# Minibinder variants against a Vibrio pseudouridine synthase

A loop proline, flanked by a glutamate and a phenylalanine, was the landmark of this site on pseudouridine synthase from Vibrio. A 78-residue minibinder faced the site mainly with its second and third helices. All structures and affinities here were predicted, with no experimental measurements behind them.

Target sequence: MSDYIELSDALELLEDKMIELALWESQQPSEHDLASSEPFALDTLSPTQWLQWVFIPKMKALIESDSEMPTGFEISPYFEQAMSDKEKLLELLPIIKQIDEAVK

Starting binder: EPSEEEKEELLEFAMEVLREDVEETKHLGVELSEKEIKKYSKKMVRAVIKVFPYEPVKKNKKLIRKYFKAWLWLFIMN

Backbone model:
Amino acid sequence: MSDYIELSDALELLEDKMIELALWESQQPSEHDLASSEPFALDTLSPTQWLQWVFIPKMKALIESDSEMPTGFEISPYFEQAMSDKEKLLELLPIIKQIDEAVK
Amino acid sequence: EPSEEEKEELLEFAMEVLREDVEETKHLGVELSEKEIKKYSKKMVRAVIKVFPYEPVKKNKKLIRKYFKAWLWLFIMN
């Protein structure tokens, strides 16, 4: 029943690129940090930690459960402003924009 | 940086957006009190201003609208 093949592909590409860039962490943030009520967990997580530990798992879970998918949002402007490592941003941004297009 | 008047305008806008988004997700069991709506709207305004300190109010409103939809789904629905 899932018809979000393009989103699923983009999420896999994002994970692979984050691993390639050494942005994929092996140790999960604390429960306190993950429970942040701030948008993007700005007070406790870096942009790439939010991506790995919050965004990617949630989107995959929605796809796997064939759940209603939130649309009409975009995350690339946040990463353009918030990521300090601009060289790594340049490699991630095309995939992040692919995600934005898939949930348009 | 936005003026205090501009921040108040953003807060009123954010509250309207969140009310609309909660209504759209009511079938998923999402309900927020007006106190919670104000609390989360203040957090969103602060976040947008922190991340985008030099953008005009019109662009900040667009960002607030885009981000509340994702935040509601990813944060509140856990």
């Amino acid at each position: 029943m899932s018809d979000y093949i393009e989103l699923s592909d983009a999420l896999e590409l994002l994970e692979d690129k984050m691993i390639e860039l050494a942005l994929w962490e092996s140790q999960q943030p604390s429960e306190h940090d993950l429970a942040s009520s701030e948008p993007f967990a700005l007070d406790t997580l870096s942009p790439t930690q939010w991506l790995q530990w919050v965004f990617i798992p949630k989107m995959k879970a929605l796809i796997e459960s064939d759940s209603e998918m939130p649309t009409g949002f975009e995350i690339s402007p946040y990463f353009e402003q918030a990521m300090s490592d601009k060289e790594k941003l340049l490699e991630l941004l095309p995939i992040i924009k692919q995600i934005d297009e898939a949930v348009k | 940086e936005p003026s205090e008047e501009e921040k108040e305008e953003l807060l009123e806008f954010a509250m309207e957006v969140l009310r609309e988004d909660v209504e759209e997700t009511k079938h998923l069991g999402v309900e927020l009190s007006e106190k919670e709506i104000k609390k989360y709207s203040k957090k969103m305004v602060r976040a947008v201003i922190k991340v985008f300190p030099y953008e005009p109010v019109k662009k900040n409103k667009k960002l607030i609208r885009k981000y509340f939809k994702a935040w509601l789904w990813l944060f509140i629905m856990n």

Each candidate was made from, and compared with, the working design, meaning the best binder so far. Mutated positions always belonged to the binder.

## 1. Position 27

Predicted affinity fell when histidine 27, in helix 1, was changed to lysine. The histidine had hydrogen-bonded to target Glu68, whereas the flexible lysine held no steady contact despite its complementary charge. His27 stayed.

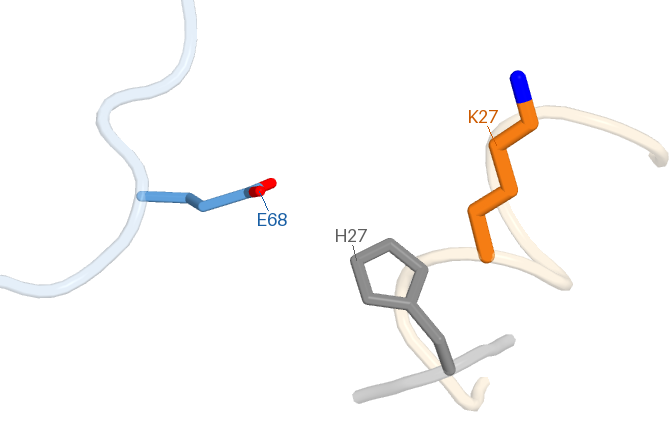
Histidine 27 to lysine beside target Glu68, with the old side chain gray, the new one orange and the target blue. Here and below, any dashes link polar atoms that lie close in one sampled model; the discussion ignores those that don't recur across predictions.

## 2. Position 71

Tryptophan 71 to tyrosine, in helix 3, was predicted to strengthen binding and was kept. Tryptophan had rested against target Pro39. Tyrosine lay along target Ser37, Glu38 and Pro39 and hydrogen-bonded to the Ser37 backbone, suggesting that a ring tipped with a hydroxyl suited this loop.

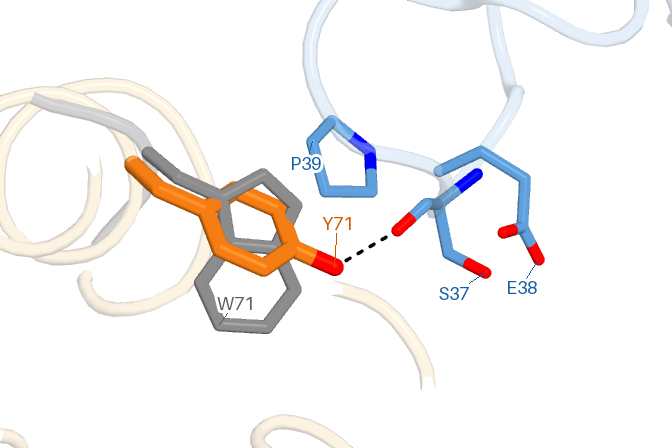
Tryptophan 71 to tyrosine, with target Ser37, Glu38 and Pro39.

## 3. Position 71

With tyrosine 71 to arginine, predicted affinity was far lower, so Tyr71 remained. Arginine left the Pro39 loop for a salt bridge with target Glu68 and contact with Pro70, and the pose shifted. Binder Trp73 moved from those two residues to target Pro39, while binder Tyr67 lost its hydrogen bond. The new contacts apparently could not replace the old arrangement.

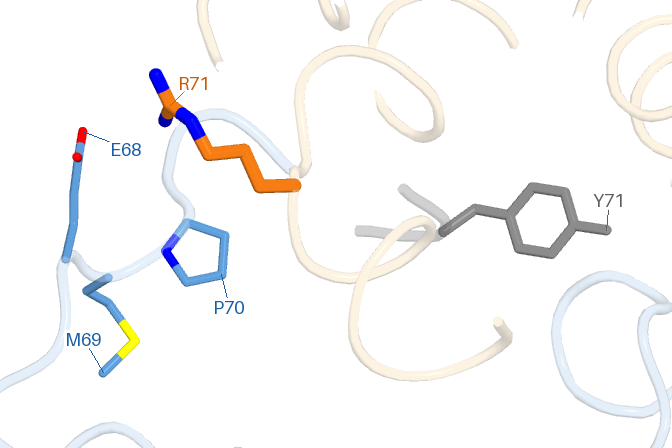
Tyrosine 71 to arginine near target Glu68, Met69 and Pro70, with the old binder laid onto the new pose.

## 4. Positions 44 and 52

Methionine 44 to tryptophan in helix 2, with phenylalanine 52 to asparagine in the following loop, was predicted to weaken binding greatly. Trp44 added target Phe40 to its Pro39 contact, but Asn52 lost target Pro77 and kept only Gln81. Binder Lys43 and Tyr71 also lost packing around target Ser37. Either mutation could have been responsible, and neither was kept.

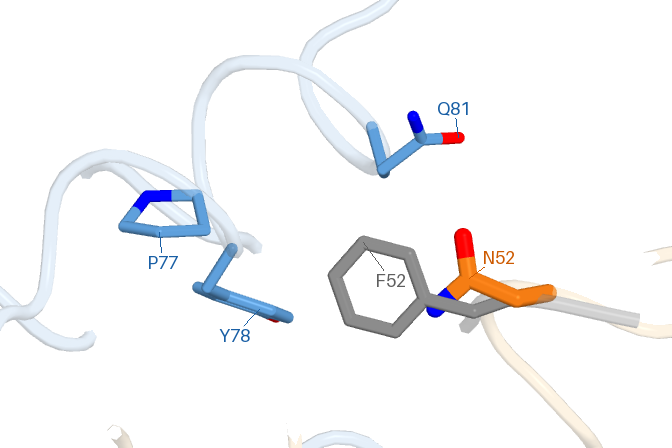
Phenylalanine 52 to asparagine, with target Pro77, Tyr78 and Gln81.

## 5. Positions 51 and 73

This candidate paired valine 51 to tyrosine in helix 2 with tryptophan 73 to leucine in helix 3, and predicted affinity fell sharply. Tyr51 kept valine's contacts and added target Ala82, while Leu73 held target Pro70 but lost Glu68. Excess bulk at 51 or reduced coverage at 73 might have explained the fall. Both mutations were dropped.

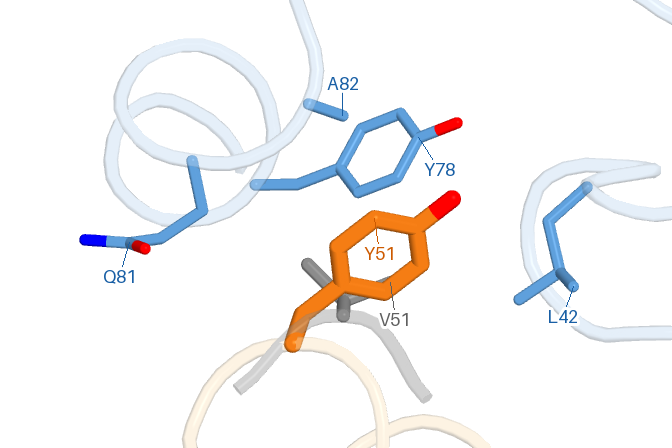
Valine 51 to tyrosine among target Leu42, Tyr78, Gln81 and Ala82.

## 6. Position 70

Alanine 70 to isoleucine, in helix 3, raised predicted affinity greatly and entered the working design. Alanine had touched only target Phe73, while isoleucine also reached Phe55, plausibly filling hydrophobic space by the two rings. Elsewhere, the binder gained hydrogen bonds to target Gln81 and Lys58 and contact with Met69, though its Tyr71 stopped packing against target Ser37.

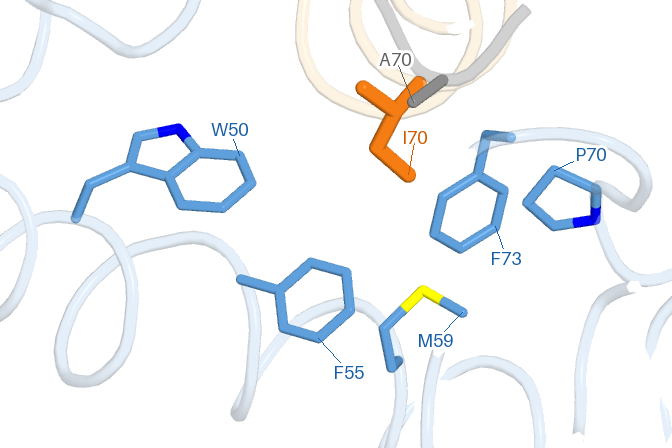
Alanine 70 to isoleucine, with target Trp50, Phe55, Met59, Pro70 and Phe73.

## 7. Position 28

Leucine 28 to asparagine, in helix 1, was predicted to be harmful and was discarded. Leucine had only grazed target Glu68. Asparagine hydrogen-bonded to it, but binder Trp73 lost contact with target Met69, and the added bond may have been worth less than that packing.

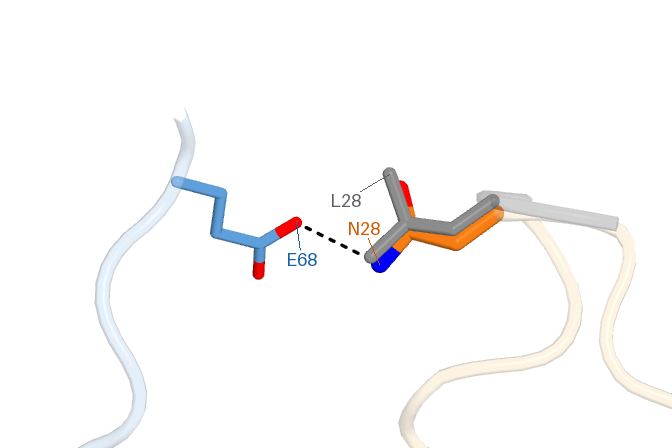
Leucine 28 to asparagine beside target Glu68.

## 8. Position 75

Predicted affinity held about level after phenylalanine 75 to serine, in helix 3. The ring had lain against target Ser36 and Ser37, whereas serine merely brushed Glu38. Binder Tyr71 regained its packing against target Ser37, while some contacts with target Trp50, Lys58 and Gln81 were lost. The ring seemed dispensable, but the working design was unchanged.

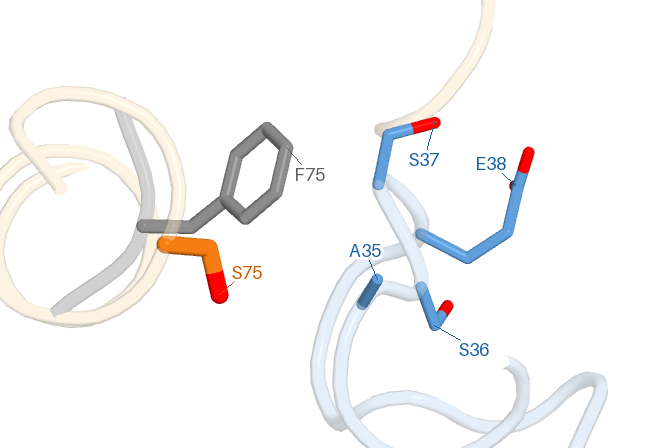
Phenylalanine 75 to serine near target Ser36, Ser37 and Glu38.

## 9. Positions 47 and 78

Alanine 47 to arginine in helix 2, together with asparagine 78 to glutamine at the C-terminus, was predicted to be very harmful. Ala47 had sat against target Pro39, and Asn78 had hydrogen-bonded to target Lys58. The candidate could not be placed reliably, so there were no new contacts to interpret. Crowding by arginine was one possible cause, and neither mutation was retained.

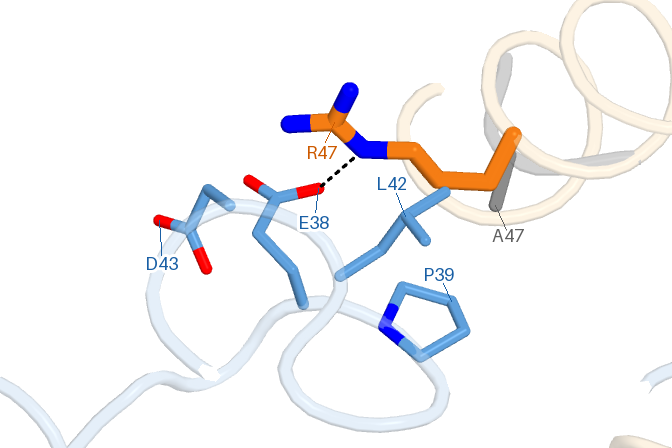
Alanine 47 to arginine, with target Glu38, Pro39, Leu42 and Asp43.

## 10. Positions 67 and 75

With tyrosine 67 to phenylalanine and phenylalanine 75 to valine, both in helix 3, predicted affinity rose. Tyr67 had touched target Phe40 and hydrogen-bonded to the Tyr78 backbone. Phe67 gave up that bond but nestled among target Phe40, Glu74, Pro77 and Tyr78, while Val75 kept only target Ser37. Broader packing at 67 may have helped, though neither mutation was tested alone. Both were carried forward.

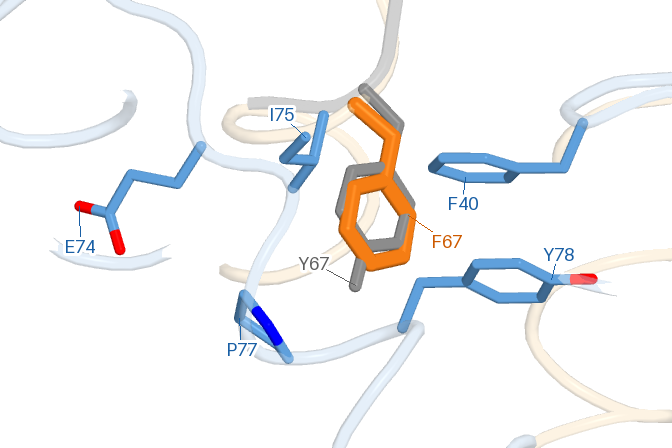
Tyrosine 67 to phenylalanine among target Phe40, Glu74, Pro77 and Tyr78.

## 11. Position 78

Asparagine 78 to aspartate was predicted to be harmless but no improvement, so Asn78 stayed. Its hydrogen bond to target Lys58 became a salt bridge. At the end of the chain, mobility and competing water may have limited the value of the charge.

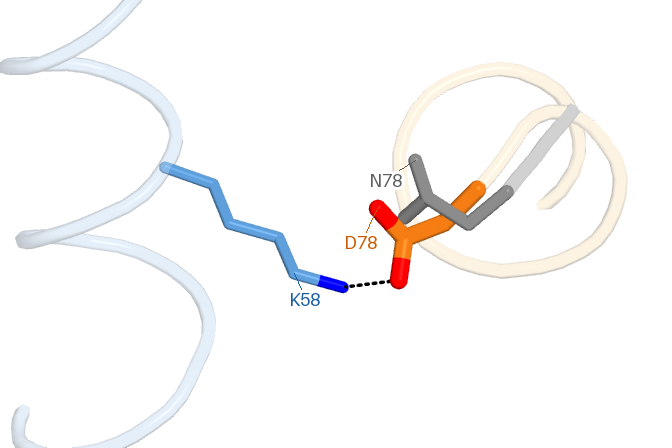
Asparagine 78 to aspartate beside target Lys58.

## 12. Position 51

Valine 51 to leucine left predicted affinity essentially unchanged and was not adopted. Leucine preserved the contact with target Tyr78 and the backbone hydrogen bond to Gln81, losing only the packing against Gln81. The position appeared to tolerate a slightly larger aliphatic side chain.

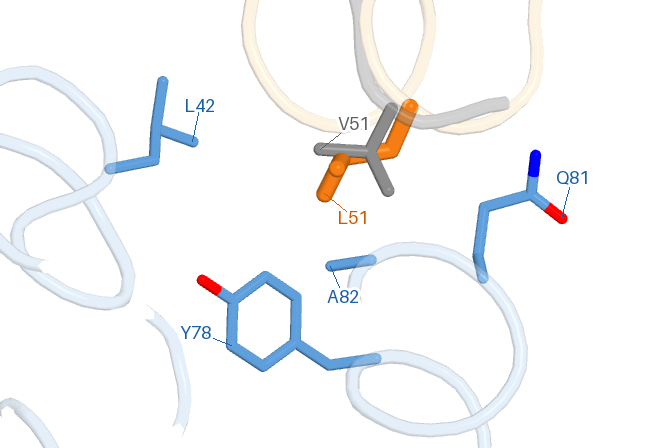
Valine 51 to leucine, with target Leu42, Tyr78, Gln81 and Ala82.

## 13. Position 71

Changing tyrosine 71 to serine made predicted affinity fall steeply, and tyrosine was retained. Serine lost the hydrogen bond to the target Ser37 backbone and scarcely reached Pro39 and Phe40. Binder Lys43, Val51 and Trp73 also lost contacts. A hydroxyl seemingly needed the ring to carry it to the loop and to supply packing.

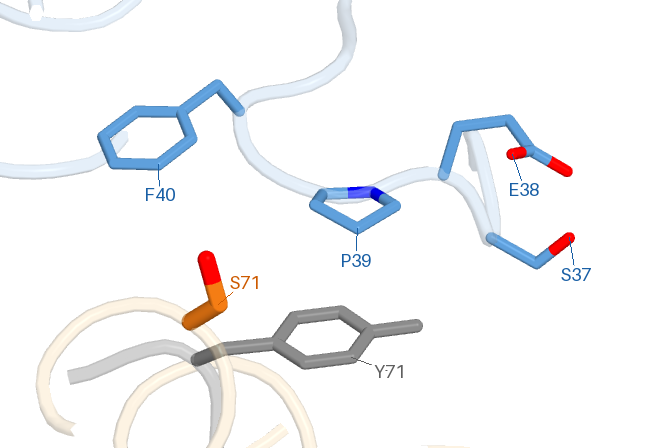
Tyrosine 71 to serine along target Ser37, Glu38, Pro39 and Phe40.

## 14. Position 50

Lysine 50 to valine, in helix 2, made little difference to predicted affinity. Lysine had leaned on target Leu42, while valine had no lasting partner, so that contact probably contributed little. Lys50 stayed.

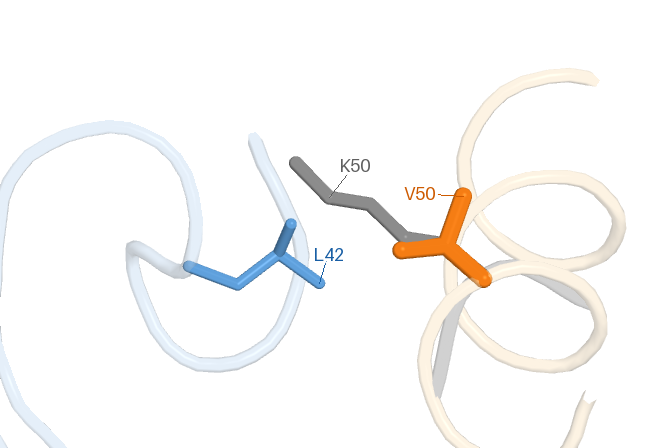
Lysine 50 to valine near target Leu42.

## 15. Position 63

After leucine 63 to tyrosine, in helix 3, predicted affinity was much the same. Both side chains covered target Pro77, which apparently accepted either. Target Leu42 traded binder Lys50 for Val51, whose backbone bond to target Gln81 was lost. The working design kept leucine.

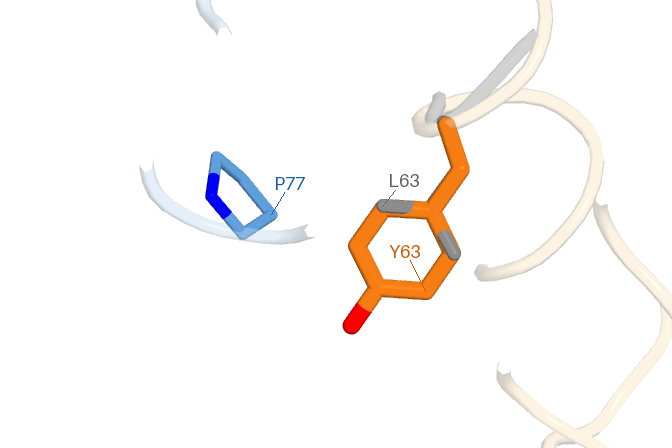
Leucine 63 to tyrosine beside target Pro77.

## 16. Positions 67 and 70

Phenylalanine 67 to tryptophan, combined with isoleucine 70 to proline, was predicted to be roughly neutral and was not kept. Trp67 retained most of the ring contacts and hydrogen-bonded to the target Glu74 backbone. The new proline touched target Phe73 but not Phe55, and binder Lys66 exchanged its salt bridge with target Glu74 for contact with Phe73. Since proline usually strains a helix, tryptophan may have offset a cost, but the contacts did not settle this.

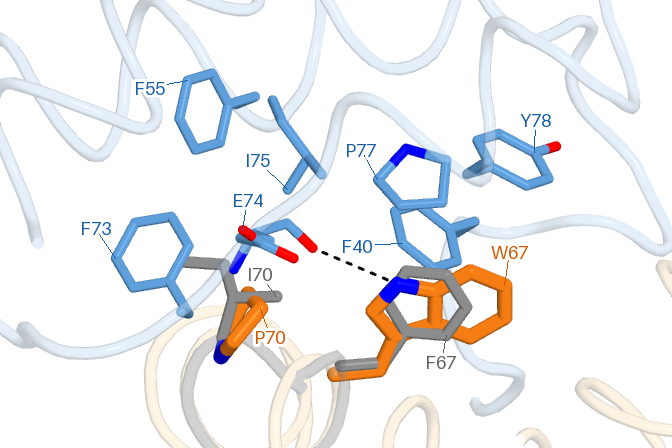
Phenylalanine 67 to tryptophan and isoleucine 70 to proline, with target Phe40, Phe55, Phe73, Glu74, Pro77 and Tyr78.

## 17. Position 43

Lysine 43 to threonine, in helix 2, left predicted affinity about where it was and was not adopted. Threonine still touched target Glu38 but lost lysine's salt bridge to it and hydrogen bond to Ser37. Those polar links evidently added little in the model.

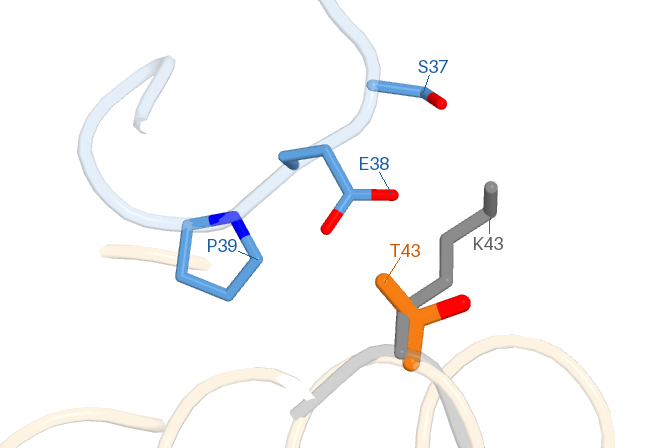
Lysine 43 to threonine near target Ser37, Glu38 and Pro39.

## The resulting design

Candidate 10 was the best overall, with a confidently modelled interface and far higher predicted affinity than the start. It carried tryptophan 71 to tyrosine, alanine 70 to isoleucine, tyrosine 67 to phenylalanine and phenylalanine 75 to valine.

Final binder: EPSEEEKEELLEFAMEVLREDVEETKHLGVELSEKEIKKYSKKMVRAVIKVFPYEPVKKNKKLIRKFFKIYLWLVIMN

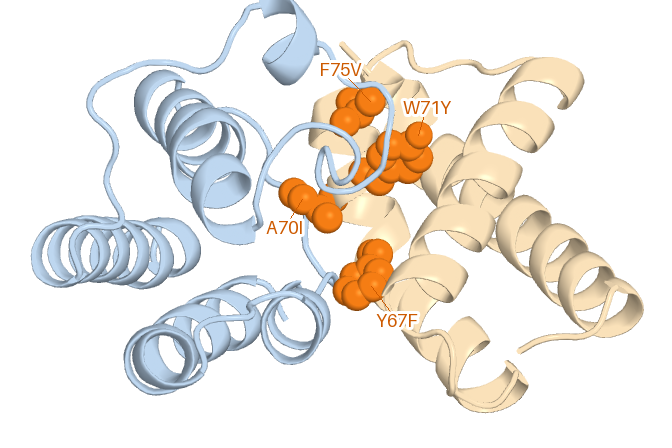
The final complex, with the target pale blue, the binder pale orange and side chains differing from the start as orange spheres.

## What the predictions favored

The predictions favored an interface carried by binder helix 3: tyrosine at 71 against the target's Ser37 to Pro39 loop, isoleucine at 70 against target Phe55 and Phe73, and an aromatic ring at 67 between target Phe40 and Pro77. Binder Trp73 and Leu74 extended this hydrophobic face, though neither was varied alone. In helix 1, histidine was preferred to lysine at 27, and leucine to asparagine at 28. Binder positions 43, 50, 63, 75 and 78 tolerated substitution, and 51 accepted valine or leucine.

The predictions argued most clearly against arginine or serine at 71. They also disfavored the pairs that put bulkier residues at 44, 47 or 51 while changing Phe52, Asn78 or Trp73, respectively. Overall, they rewarded well-fitted packing, whereas an added hydrogen bond or salt bridge was often not enough to raise predicted affinity.